Mutating a nanobody against an HPr family phosphocarrier protein

The target is an HPr family phosphocarrier protein from Oscillospiraceae.

Target sequence: MIQKVKIAGVQQIKALVDAACGLDSDVGVHDANGEIADAKSILGILRLDYSRPVQIVSENERALRICVRAVTA

Starting nanobody, numbered sequentially along the chain: EVQLVESGGGLVQPGRSLTLSCAASGFTDSNDIVGWYRQAPGKQRELVAAILGSSSDYADSVKGRFTISRDNAKNSIYLQMNSLRPEDTALYYCAALIDDGDPLKKYWGQGTQVTVSS

A model of the two together, with the target as the first chain:
Amino acid sequence: MIQKVKIAGVQQIKALVDAACGLDSDVGVHDANGEIADAKSILGILRLDYSRPVQIVSENERALRICVRAVTA
Amino acid sequence: EVQLVESGGGLVQPGRSLTLSCAASGFTDSNDIVGWYRQAPGKQRELVAAILGSSSDYADSVKGRFTISRDNAKNSIYLQMNSLRPEDTALYYCAALIDDGDPLKKYWGQGTQVTVSS
């Protein structure tokens, strides 16, 4: 399950990390350069390039929906 | 314009401590997502510590030895490095994600050299 999103602000990143940390399921973030981070990892999230849209990835459809809504709200 | 300036690097013996500082200017409020990277000669740049809001995280190689902190009144970010090892030798950069437009991008300092040598 994959959803592409544009992250344009630091508050969206905080919302994503907070949402992911509230979940039992794994949620990944893939940037356009092929870097992959755990959405629960502050280090991983800071490494990514946000100048282009990123992919939010999870095998759990509900977890994906929650994280996407957190970023797009 | 956003500027980040690192200081506090130097030559120290193994087991000693250093505190790095990153002075931030050109933006008005907290930079909620800030980190310290390091790059040893011939190696890729490595993120070793980051702070997001009130939460911090560390690479396994420095966990328990390094502490990142922030002083919003001074608009400064610090890296306390204890129990330094020769493998900590690197050019240390602070970096920040800052909401100053689209696209969201990282800003970097020029770096401060830390050398740990017996």
């Amino acid at each position: 399950m994959i959803q592409k999103v544009k992250i344009a602000g630091v508050q969206q990143i905080k919302a994503l990390v907070d949402a992911a940390c509230g979940l039992d399921s794994d949620v990944g973030v893939h940037d356009a350069n092929g870097e992959i981070a755990d959405a629960k990892s502050i280090l991983g999230i800071l490494r990514l390039d946000y100048s282009r849209p990123v992919q939010i990835v999870s095998e759990n459809e509900r977890a994906l929906r929650i994280c996407v809504r957190a970023v797009t709200a | 314009e956003v500027q980040l300036v690192e200081s506090g690097g130097g030559l120290v013996q193994p087991g000693r401590s250093l505190t790095l500082s990153c002075a931030a200017s050109g933006f008005t409020d907290s930079n909620d997502i800030v980190g310290w990277y390091r790059q040893a000669p011939g190696k890729q740049r490595e993120l070793v510590a980051a702070i997001l809001g009130s939460s911090s995280d560390y690479a396994d190689s420095v966990k328990g030895r390094f502490t990142i902190s922030r002083d919003n009144a001074k608009n400064s970010i610090y890296l306390q490095m204890n129990s330094l090892r020769p493998e900590d030798t690197a050019l240390y950069y602070c970096a920040a994600l800052i909401d100053d437009g689209d696209p969201l991008k990282k800003y970097w300092g020029q770096g401060t050299q830390v050398t740990v040598s017996s």

All structures and outcomes here are computed predictions, unverified by measurement.

Is it true that p.Ser56Thr with p.Pro103Glu would leave binding unaffected? Yes, predicted binding is essentially unaffected. In the binder's CDR2, serine and threonine at position 56 both just graze target Ile42. In CDR3, Pro103 rests against target Ser51, whereas glutamate only brushes target Ala8. Binder Asp57 gains hydrogen bonds to the backbone of target Ile42 and Leu43, perhaps offsetting the lost packing. The starting design remains the incumbent, the best design so far and the parent of the next mutant.

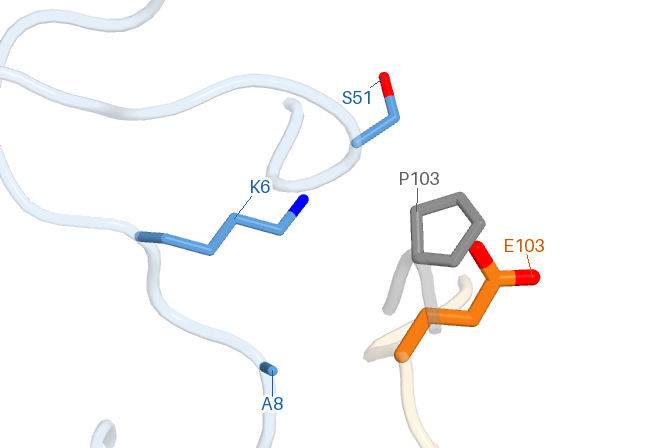
The p.Pro103Glu site, with the old side chain in gray, the new one in orange, and target Lys6, Ala8 and Ser51 in blue. In every panel, a dashed line is a polar contact in that particular model; only those that persist from model to model count as bonds in the text.

Gain, loss or no change from p.Asp32Tyr with p.Asp57Leu? A large predicted loss. In the incumbent, CDR1's Asp32 skims target Val10 and Asp57 lies against target Leu43. The mutant trades both carboxylates for larger, greasier groups and cannot be placed reliably on the target, so there are no new contacts to divide the blame.

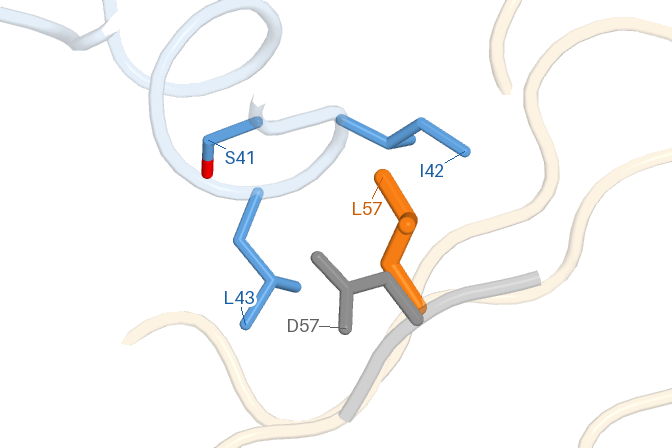
The p.Asp57Leu site beside target Ser41, Ile42 and Leu43, with the mutant laid onto the incumbent's pose.

Does p.Asp57Leu alone make this nanobody a weaker binder? Yes, it is predicted to be far weaker, again with no dependable binding position. Leucine might seem a natural partner for target Leu43, but the nearby target backbone offers hydrogen bonds, as the first mutant shows. A carboxylate can accept these and leucine cannot, which may be why this mutation suffices to do the damage.

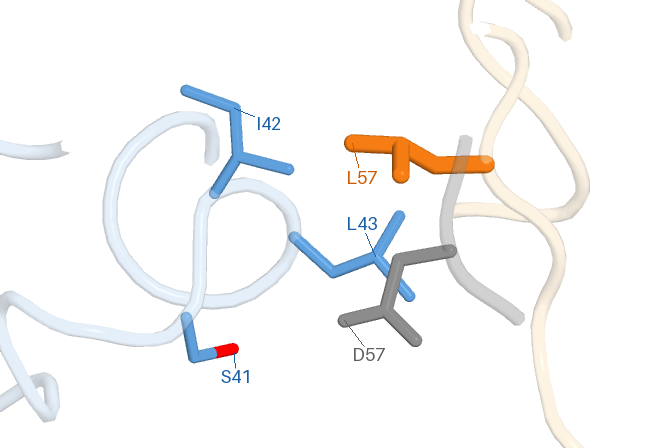
The p.Asp57Leu site with target Ser41, Ile42 and Leu43.

What is the expected affinity change for p.Ala50Asp with p.Leu104Ile? A large decrease, and no trustworthy complex emerges. The binder's Ala50, in CDR2, sits just within reach of target Ile42, Leu43 and Leu46, a nonpolar setting where a charge would probably be costly. Its Leu104, in CDR3, nestles against target Ala8, Gly9, Ile13 and Tyr50, where isoleucine's different branching might fit poorly. Either could be responsible.

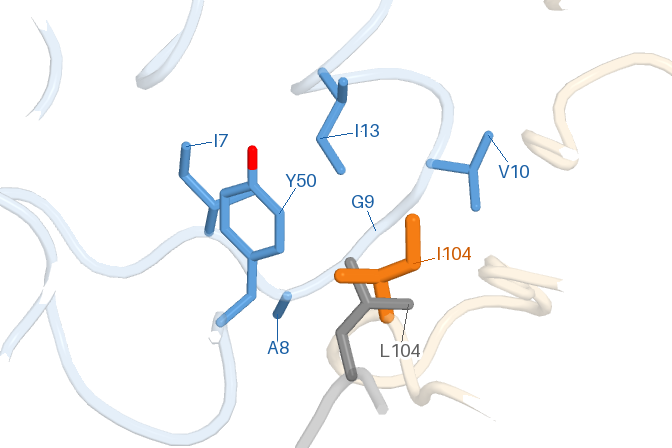
The p.Leu104Ile site near target Ala8, Gly9, Ile13 and Tyr50, with the mutant overlaid on the incumbent's pose.

Should the mutant carrying p.Ser56Thr, p.Asp57Lys, p.Asp99Gln and p.Lys106Arg be considered a downgrade from the incumbent? Yes, a severe predicted downgrade, with no reliable placement. In the incumbent's CDR3, Asp99 touches target Gly9, and Lys106 hydrogen-bonds to the backbone of target Leu46 and Arg47. Reversing the charge at binder position 57 is a plausible culprit, given the leucine result, but it is not tested alone.

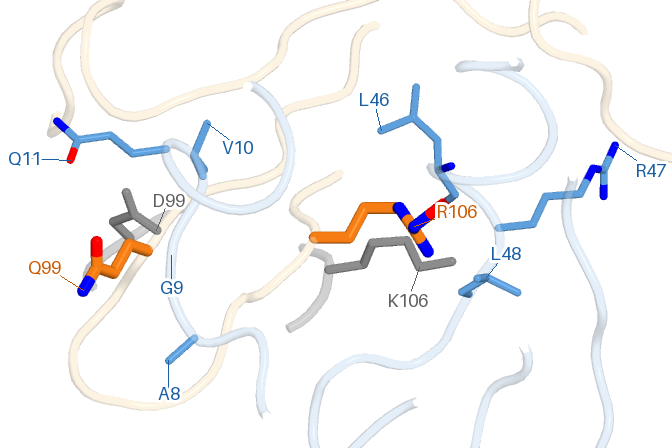
The p.Lys106Arg and p.Asp99Gln sites with target Gly9, Val10, Leu46 and Arg47.

Would p.Leu97Asp with p.Leu104Asn leave binding unaffected? No, binding is predicted to drop. Both CDR3 leucines of the incumbent lean on target Tyr50. Binder Asp97 leaves that residue and only grazes target Val10 and Leu46. Binder Asn104 hydrogen-bonds to target Asp49 and the Tyr50 backbone, but gives up target Ala8, Gly9 and Ile13. The new polar bonds apparently do not repay the lost hydrophobic packing.

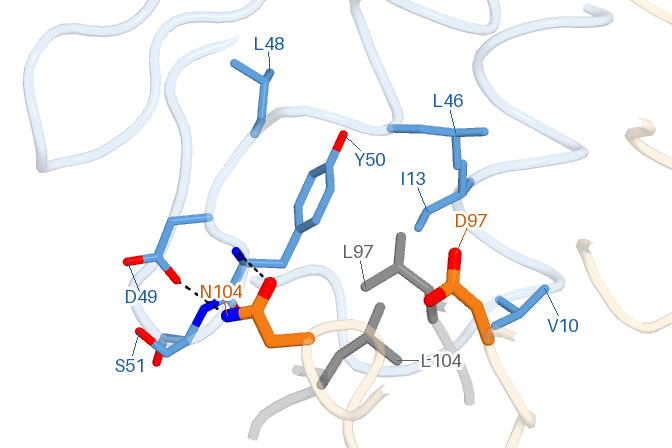
The p.Leu104Asn and p.Leu97Asp sites with target Val10, Leu46, Asp49, Tyr50 and Ser51.

Gain, loss or no change from p.Gly35Asn, p.Ser55Asp, p.Asp57Pro and p.Ala59Gly? A large predicted loss. Binder positions 35, in CDR1, and 55, in CDR2, lose their faint contacts with target Leu46 and Ile42, respectively, while binder position 59 still skims target Leu43. The binder's Pro57 sits against target Ile42 and Leu43 but has no side-chain acceptor for hydrogen bonds. Packing on target Ile13, Val17 and Arg47 slips elsewhere, suggesting a poorer overall fit despite a new hydrogen bond from binder Tyr37 to the target's Leu46 backbone.

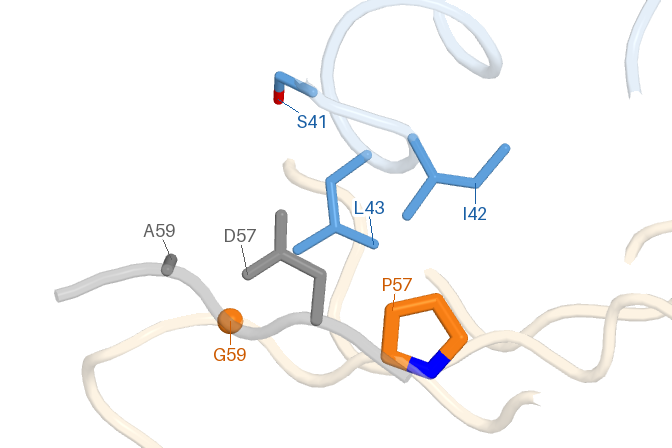
The p.Asp57Pro and p.Ala59Gly sites with target Ser41, Ile42 and Leu43.

Does p.Lys106Leu make the nanobody a weaker binder? Yes, weaker in the prediction. Binder Lys106 reaches the backbone of target Leu46 and Arg47 at the end of a helix, where exposed carbonyls generally welcome a positive hydrogen-bond donor. Leucine's side chain cannot donate and finds no lasting contact, which probably explains the drop. The binder's framework Leu47 also loses target Arg47, and its Leu97 loses target Tyr50.

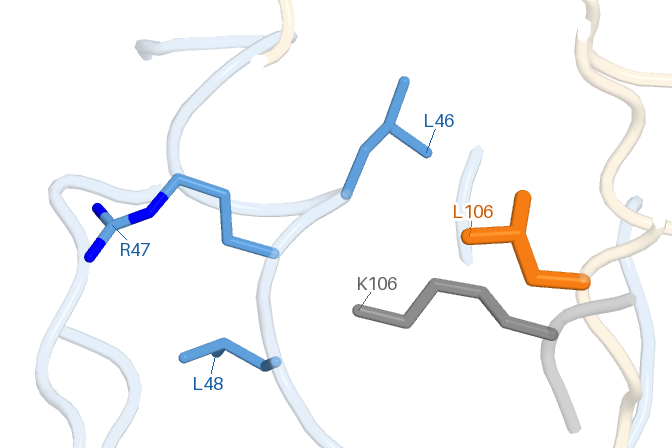
The p.Lys106Leu site with target Leu46, Arg47 and Leu48.

What is the expected affinity change for p.Ile33Leu? An increase, making this mutant the incumbent. In the binder's CDR1, Ile33 contacts target Val10, Ile13 and Leu46, while leucine settles against target Ile45 and Leu46. Moving the branch farther from the backbone may suit this hydrophobic patch between target helices. The contacts alone do not make the gain obvious, especially as binder Lys106 loses its bond to the target's Arg47 backbone.

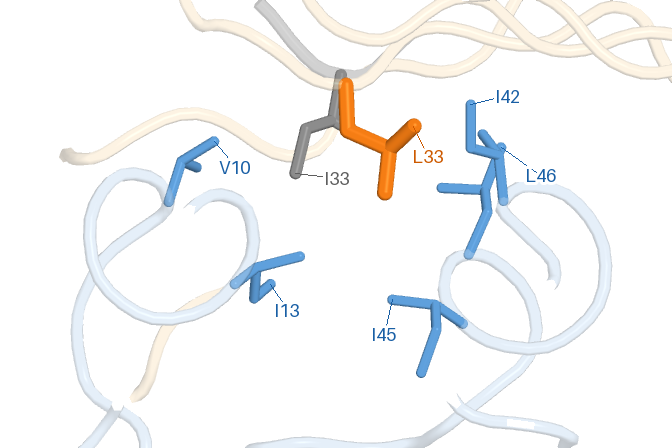
The p.Ile33Leu site with target Val10, Ile13, Ile45 and Leu46.

Should p.Val34Ala with p.Asp57Glu count as a downgrade from the incumbent? No, it is a predicted upgrade, and both mutations are carried forward with p.Ile33Leu. Binder position 34 hardly meets target Leu46 before or after. Binder Glu57 keeps aspartate's contact with target Leu43 and adds hydrogen bonds to target Ser41 and the backbone of Ile42 and Leu43. Its extra length seems to bring the carboxylate to the start of a helix, where free amides favor negative charge, though neither mutation is isolated. Binder Asp32 also gains a salt bridge to target Lys14, and binder Lys106 regains its lost bond.

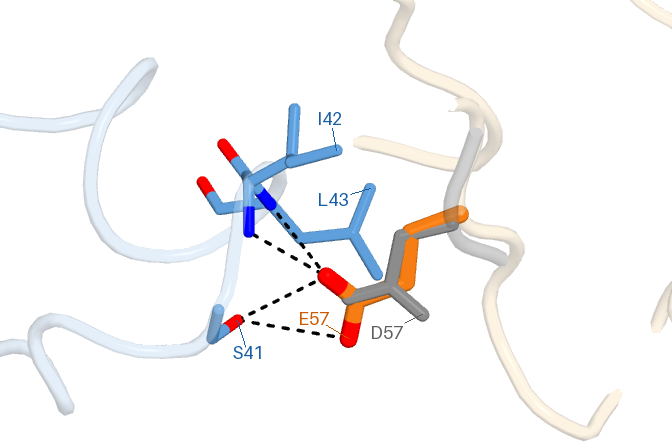
The p.Asp57Glu site with target Ser41, Ile42 and Leu43.

Is it true that p.Asp32Glu, p.Leu52Glu, p.Gly53Asp and p.Asp99Phe would leave binding unaffected? No, modelled binding drops. Binder position 32 loses its hydrogen bond to target Gln11 and its salt bridge to target Lys14, although binder Asp53 takes over the bridge. In CDR2, Leu52 covers target Lys14, Val17 and Ile42, and glutamate lets go of Val17. Binder Phe99 adds packing on target Ala8, apparently too little to offset those losses and a charge beside nonpolar surface.

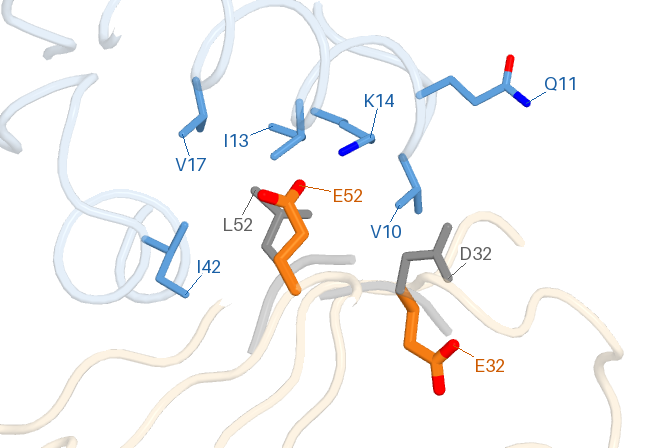
The p.Leu52Glu and p.Asp32Glu sites with target Gln11, Lys14, Val17 and Ile42.

Gain, loss or no change from p.Leu52Gln, p.Tyr58Phe, p.Leu97Glu and p.Leu104Val? A large predicted loss, leaving no credible bound arrangement. The incumbent's Tyr58 only brushes target Leu43, but the replaced leucines cover much nonpolar surface, including target Val17, Ile42, Leu46 and Tyr50. Making them polar or shorter all at once probably removes too much of that cover.

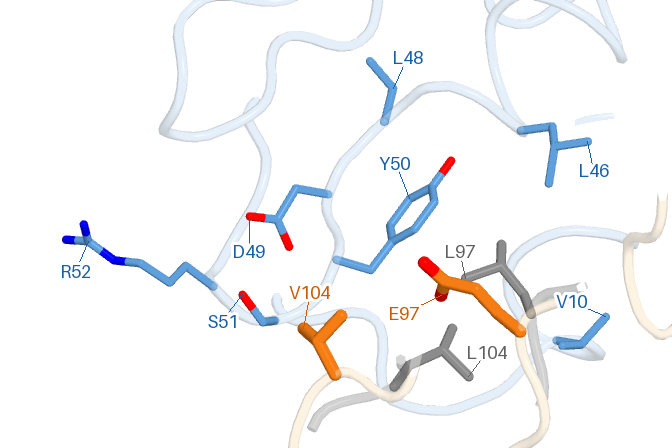
The p.Leu104Val and p.Leu97Glu sites near target Val10, Leu46 and Tyr50, with the mutant laid onto the incumbent's pose.

Does p.Leu104His make the nanobody a weaker binder? Yes, it is predicted to be weaker. Histidine keeps leucine's contacts with target Ala8 and Tyr50, loses target Gly9, and hydrogen-bonds to the target's Ile7 backbone. Elsewhere, binder Asp99 gains a bond to the target's Val10 backbone, but the binder loses its Asp32 salt bridge, its Leu97 contact with target Leu46 and its Lys106 bond to target Arg47. Accommodating the polar ring may shift the rest of the interface.

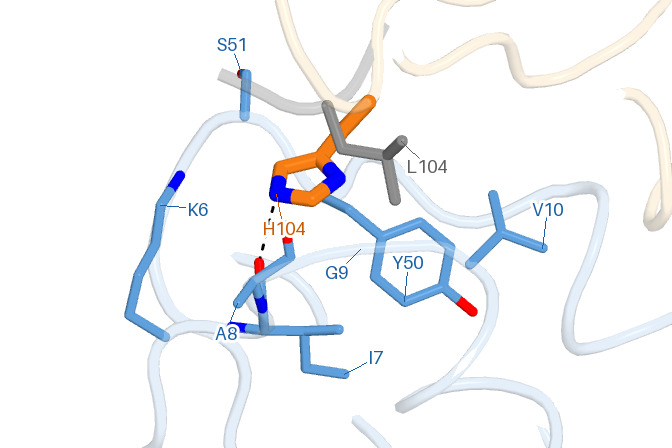
The p.Leu104His site with target Ile7, Ala8, Gly9 and Tyr50.

What is the expected affinity change for p.Gly35Tyr with p.Ser55Gly? A large decrease. Binder position 55 grazes target Ile42 either way. Binder Tyr35 presses on target Leu46, which glycine scarcely reaches, but binder Leu47 loses target Leu46 and Arg47, and the salt bridge to target Lys14 breaks. The bulky ring may act as a wedge where glycine permits a close approach.

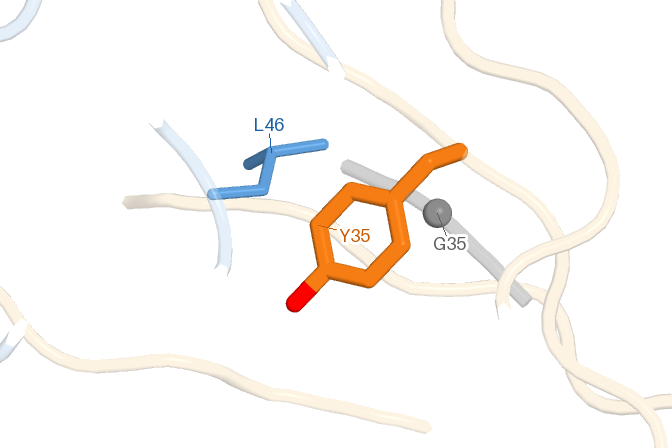
The p.Gly35Tyr site with target Leu46.

Is the mutant with p.Ala34Ser, p.Pro103Glu, p.Leu104Pro and p.Lys106Arg a downgrade from the incumbent? No, it is predicted to be a lateral move, and the incumbent stays. Binder position 34 remains marginal. Binder Glu103 adds a salt bridge to target Lys6 and a backbone bond to target Ala8, while binder Pro104 keeps leucine's partners and adds target Ile7 and Ile13. Binder Arg106 preserves lysine's hydrogen bonds and also reaches the target's Leu48 backbone. These richer contacts do not explain the lack of gain.

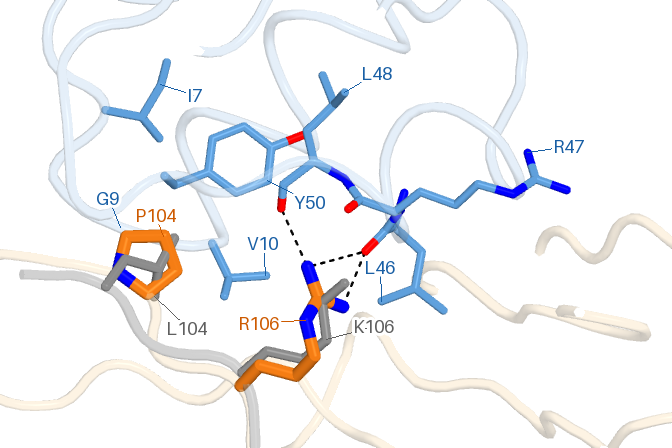
The p.Leu104Pro and p.Lys106Arg sites with target Ile7, Gly9, Leu46, Arg47, Leu48 and Tyr50.

Would p.Ser56Gly with p.Leu97Trp leave binding unaffected? No, predicted binding falls sharply. Binder Gly56 loses serine's light touch on target Ile42. Binder Leu97 spans target Leu46 and Tyr50, whereas tryptophan keeps only Leu46. The binder's Leu33, Leu47 and Ala50 also lose target Ile13, Arg47 and Ile42, respectively. The large ring may push the surfaces apart, although a more flexible CDR2 could contribute.

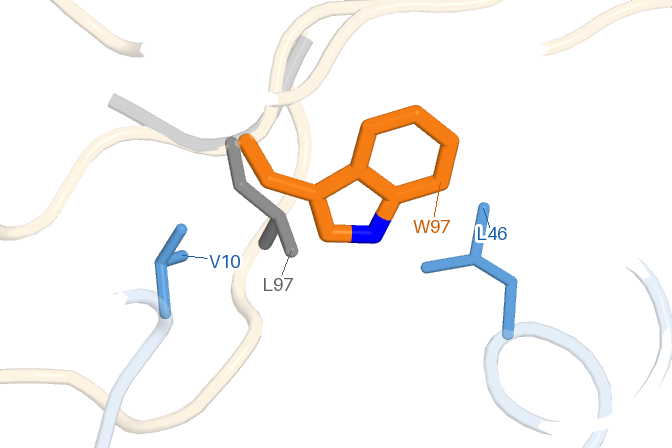
The p.Leu97Trp site near target Val10 and Leu46, with the old binder laid onto the new pose.

Gain, loss or no change from p.Ala50Val with p.Leu104Asp? A large predicted loss, with no convincing placement on the target. The incumbent's Ala50 already fits against target Ile42 and Leu43, so valine may crowd them. Aspartate at binder position 104 puts a charge where leucine covers target Ala8, Gly9 and Tyr50. The two effects cannot be separated.

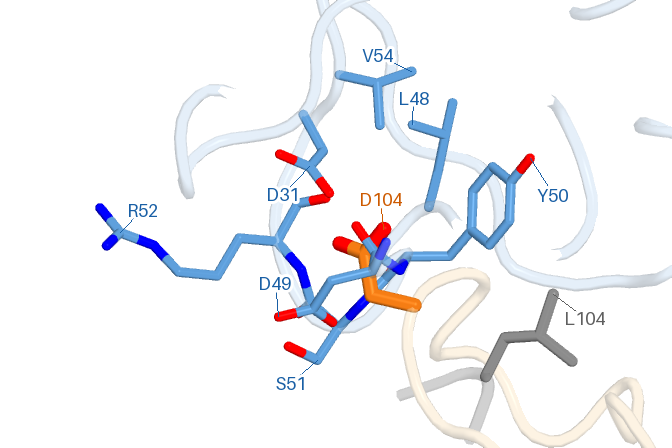
The p.Leu104Asp site near target Asp49, Tyr50, Ser51 and Arg52, with the mutant overlaid on the incumbent's pose.

Do p.Leu33Phe, p.Ser55Arg, p.Asp102Tyr and p.Pro103Ile make the nanobody a weaker binder? No, a stronger one by prediction, and all four pass into the new incumbent. Binder Leu33, by now touching target Ile13 and Leu46, gives way to a ring that also reaches target Val10, Ile42 and Ile45. Where serine only skims target Ile42, binder Arg55 stretches across target Val17, Cys21 and Ile42 and forms a salt bridge with target Asp18. In CDR3, Tyr102 loses aspartate's faint contact with target Lys6, and Ile103 keeps target Ser51.

Fuller packing and the new charge pair probably outweigh the loss of the binder's Asp32 salt bridge and its Glu57 bond to the target's Leu43 backbone, though no single mutation can be credited.

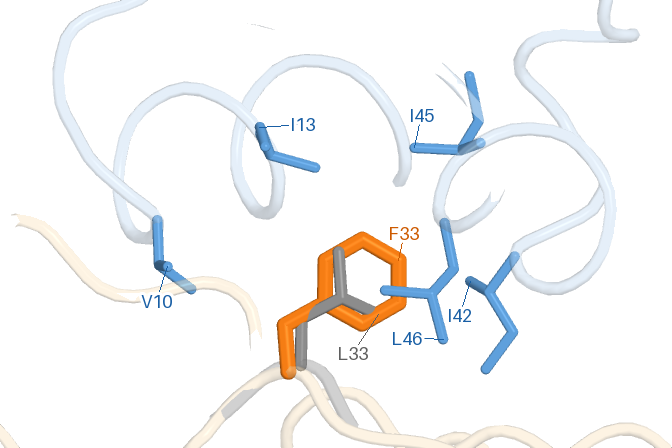
The p.Leu33Phe site with target Val10, Ile13, Ile42, Ile45 and Leu46.

What is the expected affinity change for p.Phe33Met, p.Glu57Leu, p.Leu97Thr and p.Leu104Arg? A large decrease, and the mutant finds no reliable position. The binder gives up its ring between the target helices, its carboxylate at target Ser41 and its leucines against target Tyr50. Leucine at binder position 57 is harmful alone in the starting design, making it a likely contributor here.

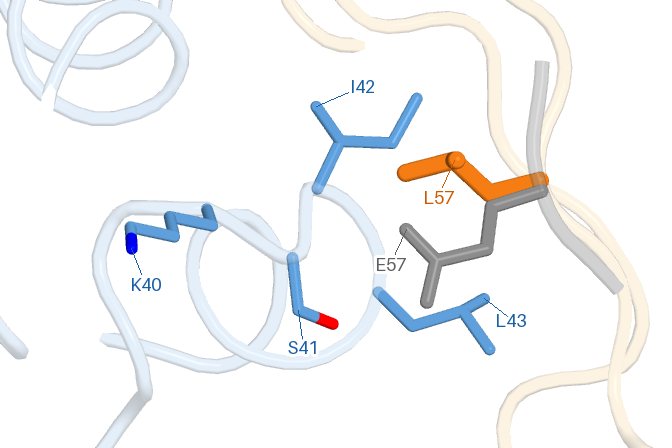
The p.Glu57Leu site near target Lys40, Ser41, Ile42 and Leu43, with the mutant laid onto the incumbent's pose.

The best design overall therefore carries p.Ile33Phe, p.Val34Ala, p.Ser55Arg, p.Asp57Glu, p.Asp102Tyr and p.Pro103Ile relative to the start. It is predicted to bind far better than the starting nanobody, with a confidently modelled interface.

Final sequence: EVQLVESGGGLVQPGRSLTLSCAASGFTDSNDFAGWYRQAPGKQRELVAAILGSRSEYADSVKGRFTISRDNAKNSIYLQMNSLRPEDTALYYCAALIDDGYILKKYWGQGTQVTVSS

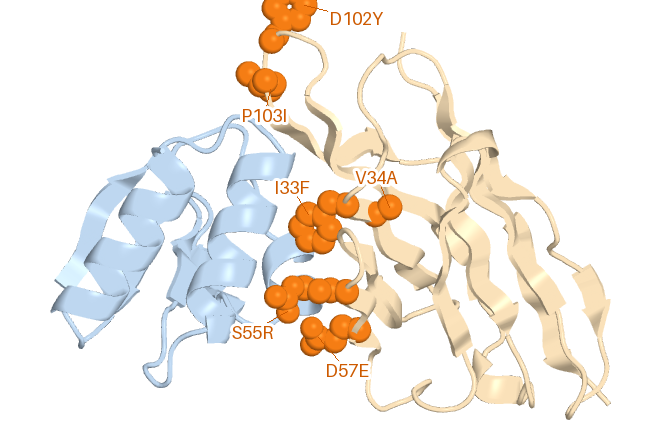
The whole final complex, with the target in pale blue, the binder in pale orange and the side chains that differ from the start as orange spheres.

The predictions favor a binder that covers the target's hydrophobic helical face with well-fitted nonpolar side chains. On the binder, that means Phe33 between the helices, Leu47 and a small Ala50 around target Leu43, Leu52 over target Val17, and Leu97 and Leu104 against target Tyr50. They also favor polar anchors at both ends of the target's short helix from Ile42 to Arg47: an acid at binder position 57, preferably glutamate, and a positive donor such as lysine at 106. Binder Arg55 appears to extend the interface to target Asp18, while binder positions 102 and 103 seem more permissive.

The clearest things to avoid in the binder, according to the predictions, are leucine at 57 or 106 and histidine at 104. Combined mutants also argue, less directly, against bulk at 35, 50 or 97 and against charges at 50, 52, 97 or 104, where close nonpolar packing appears to matter more than added hydrogen bonds.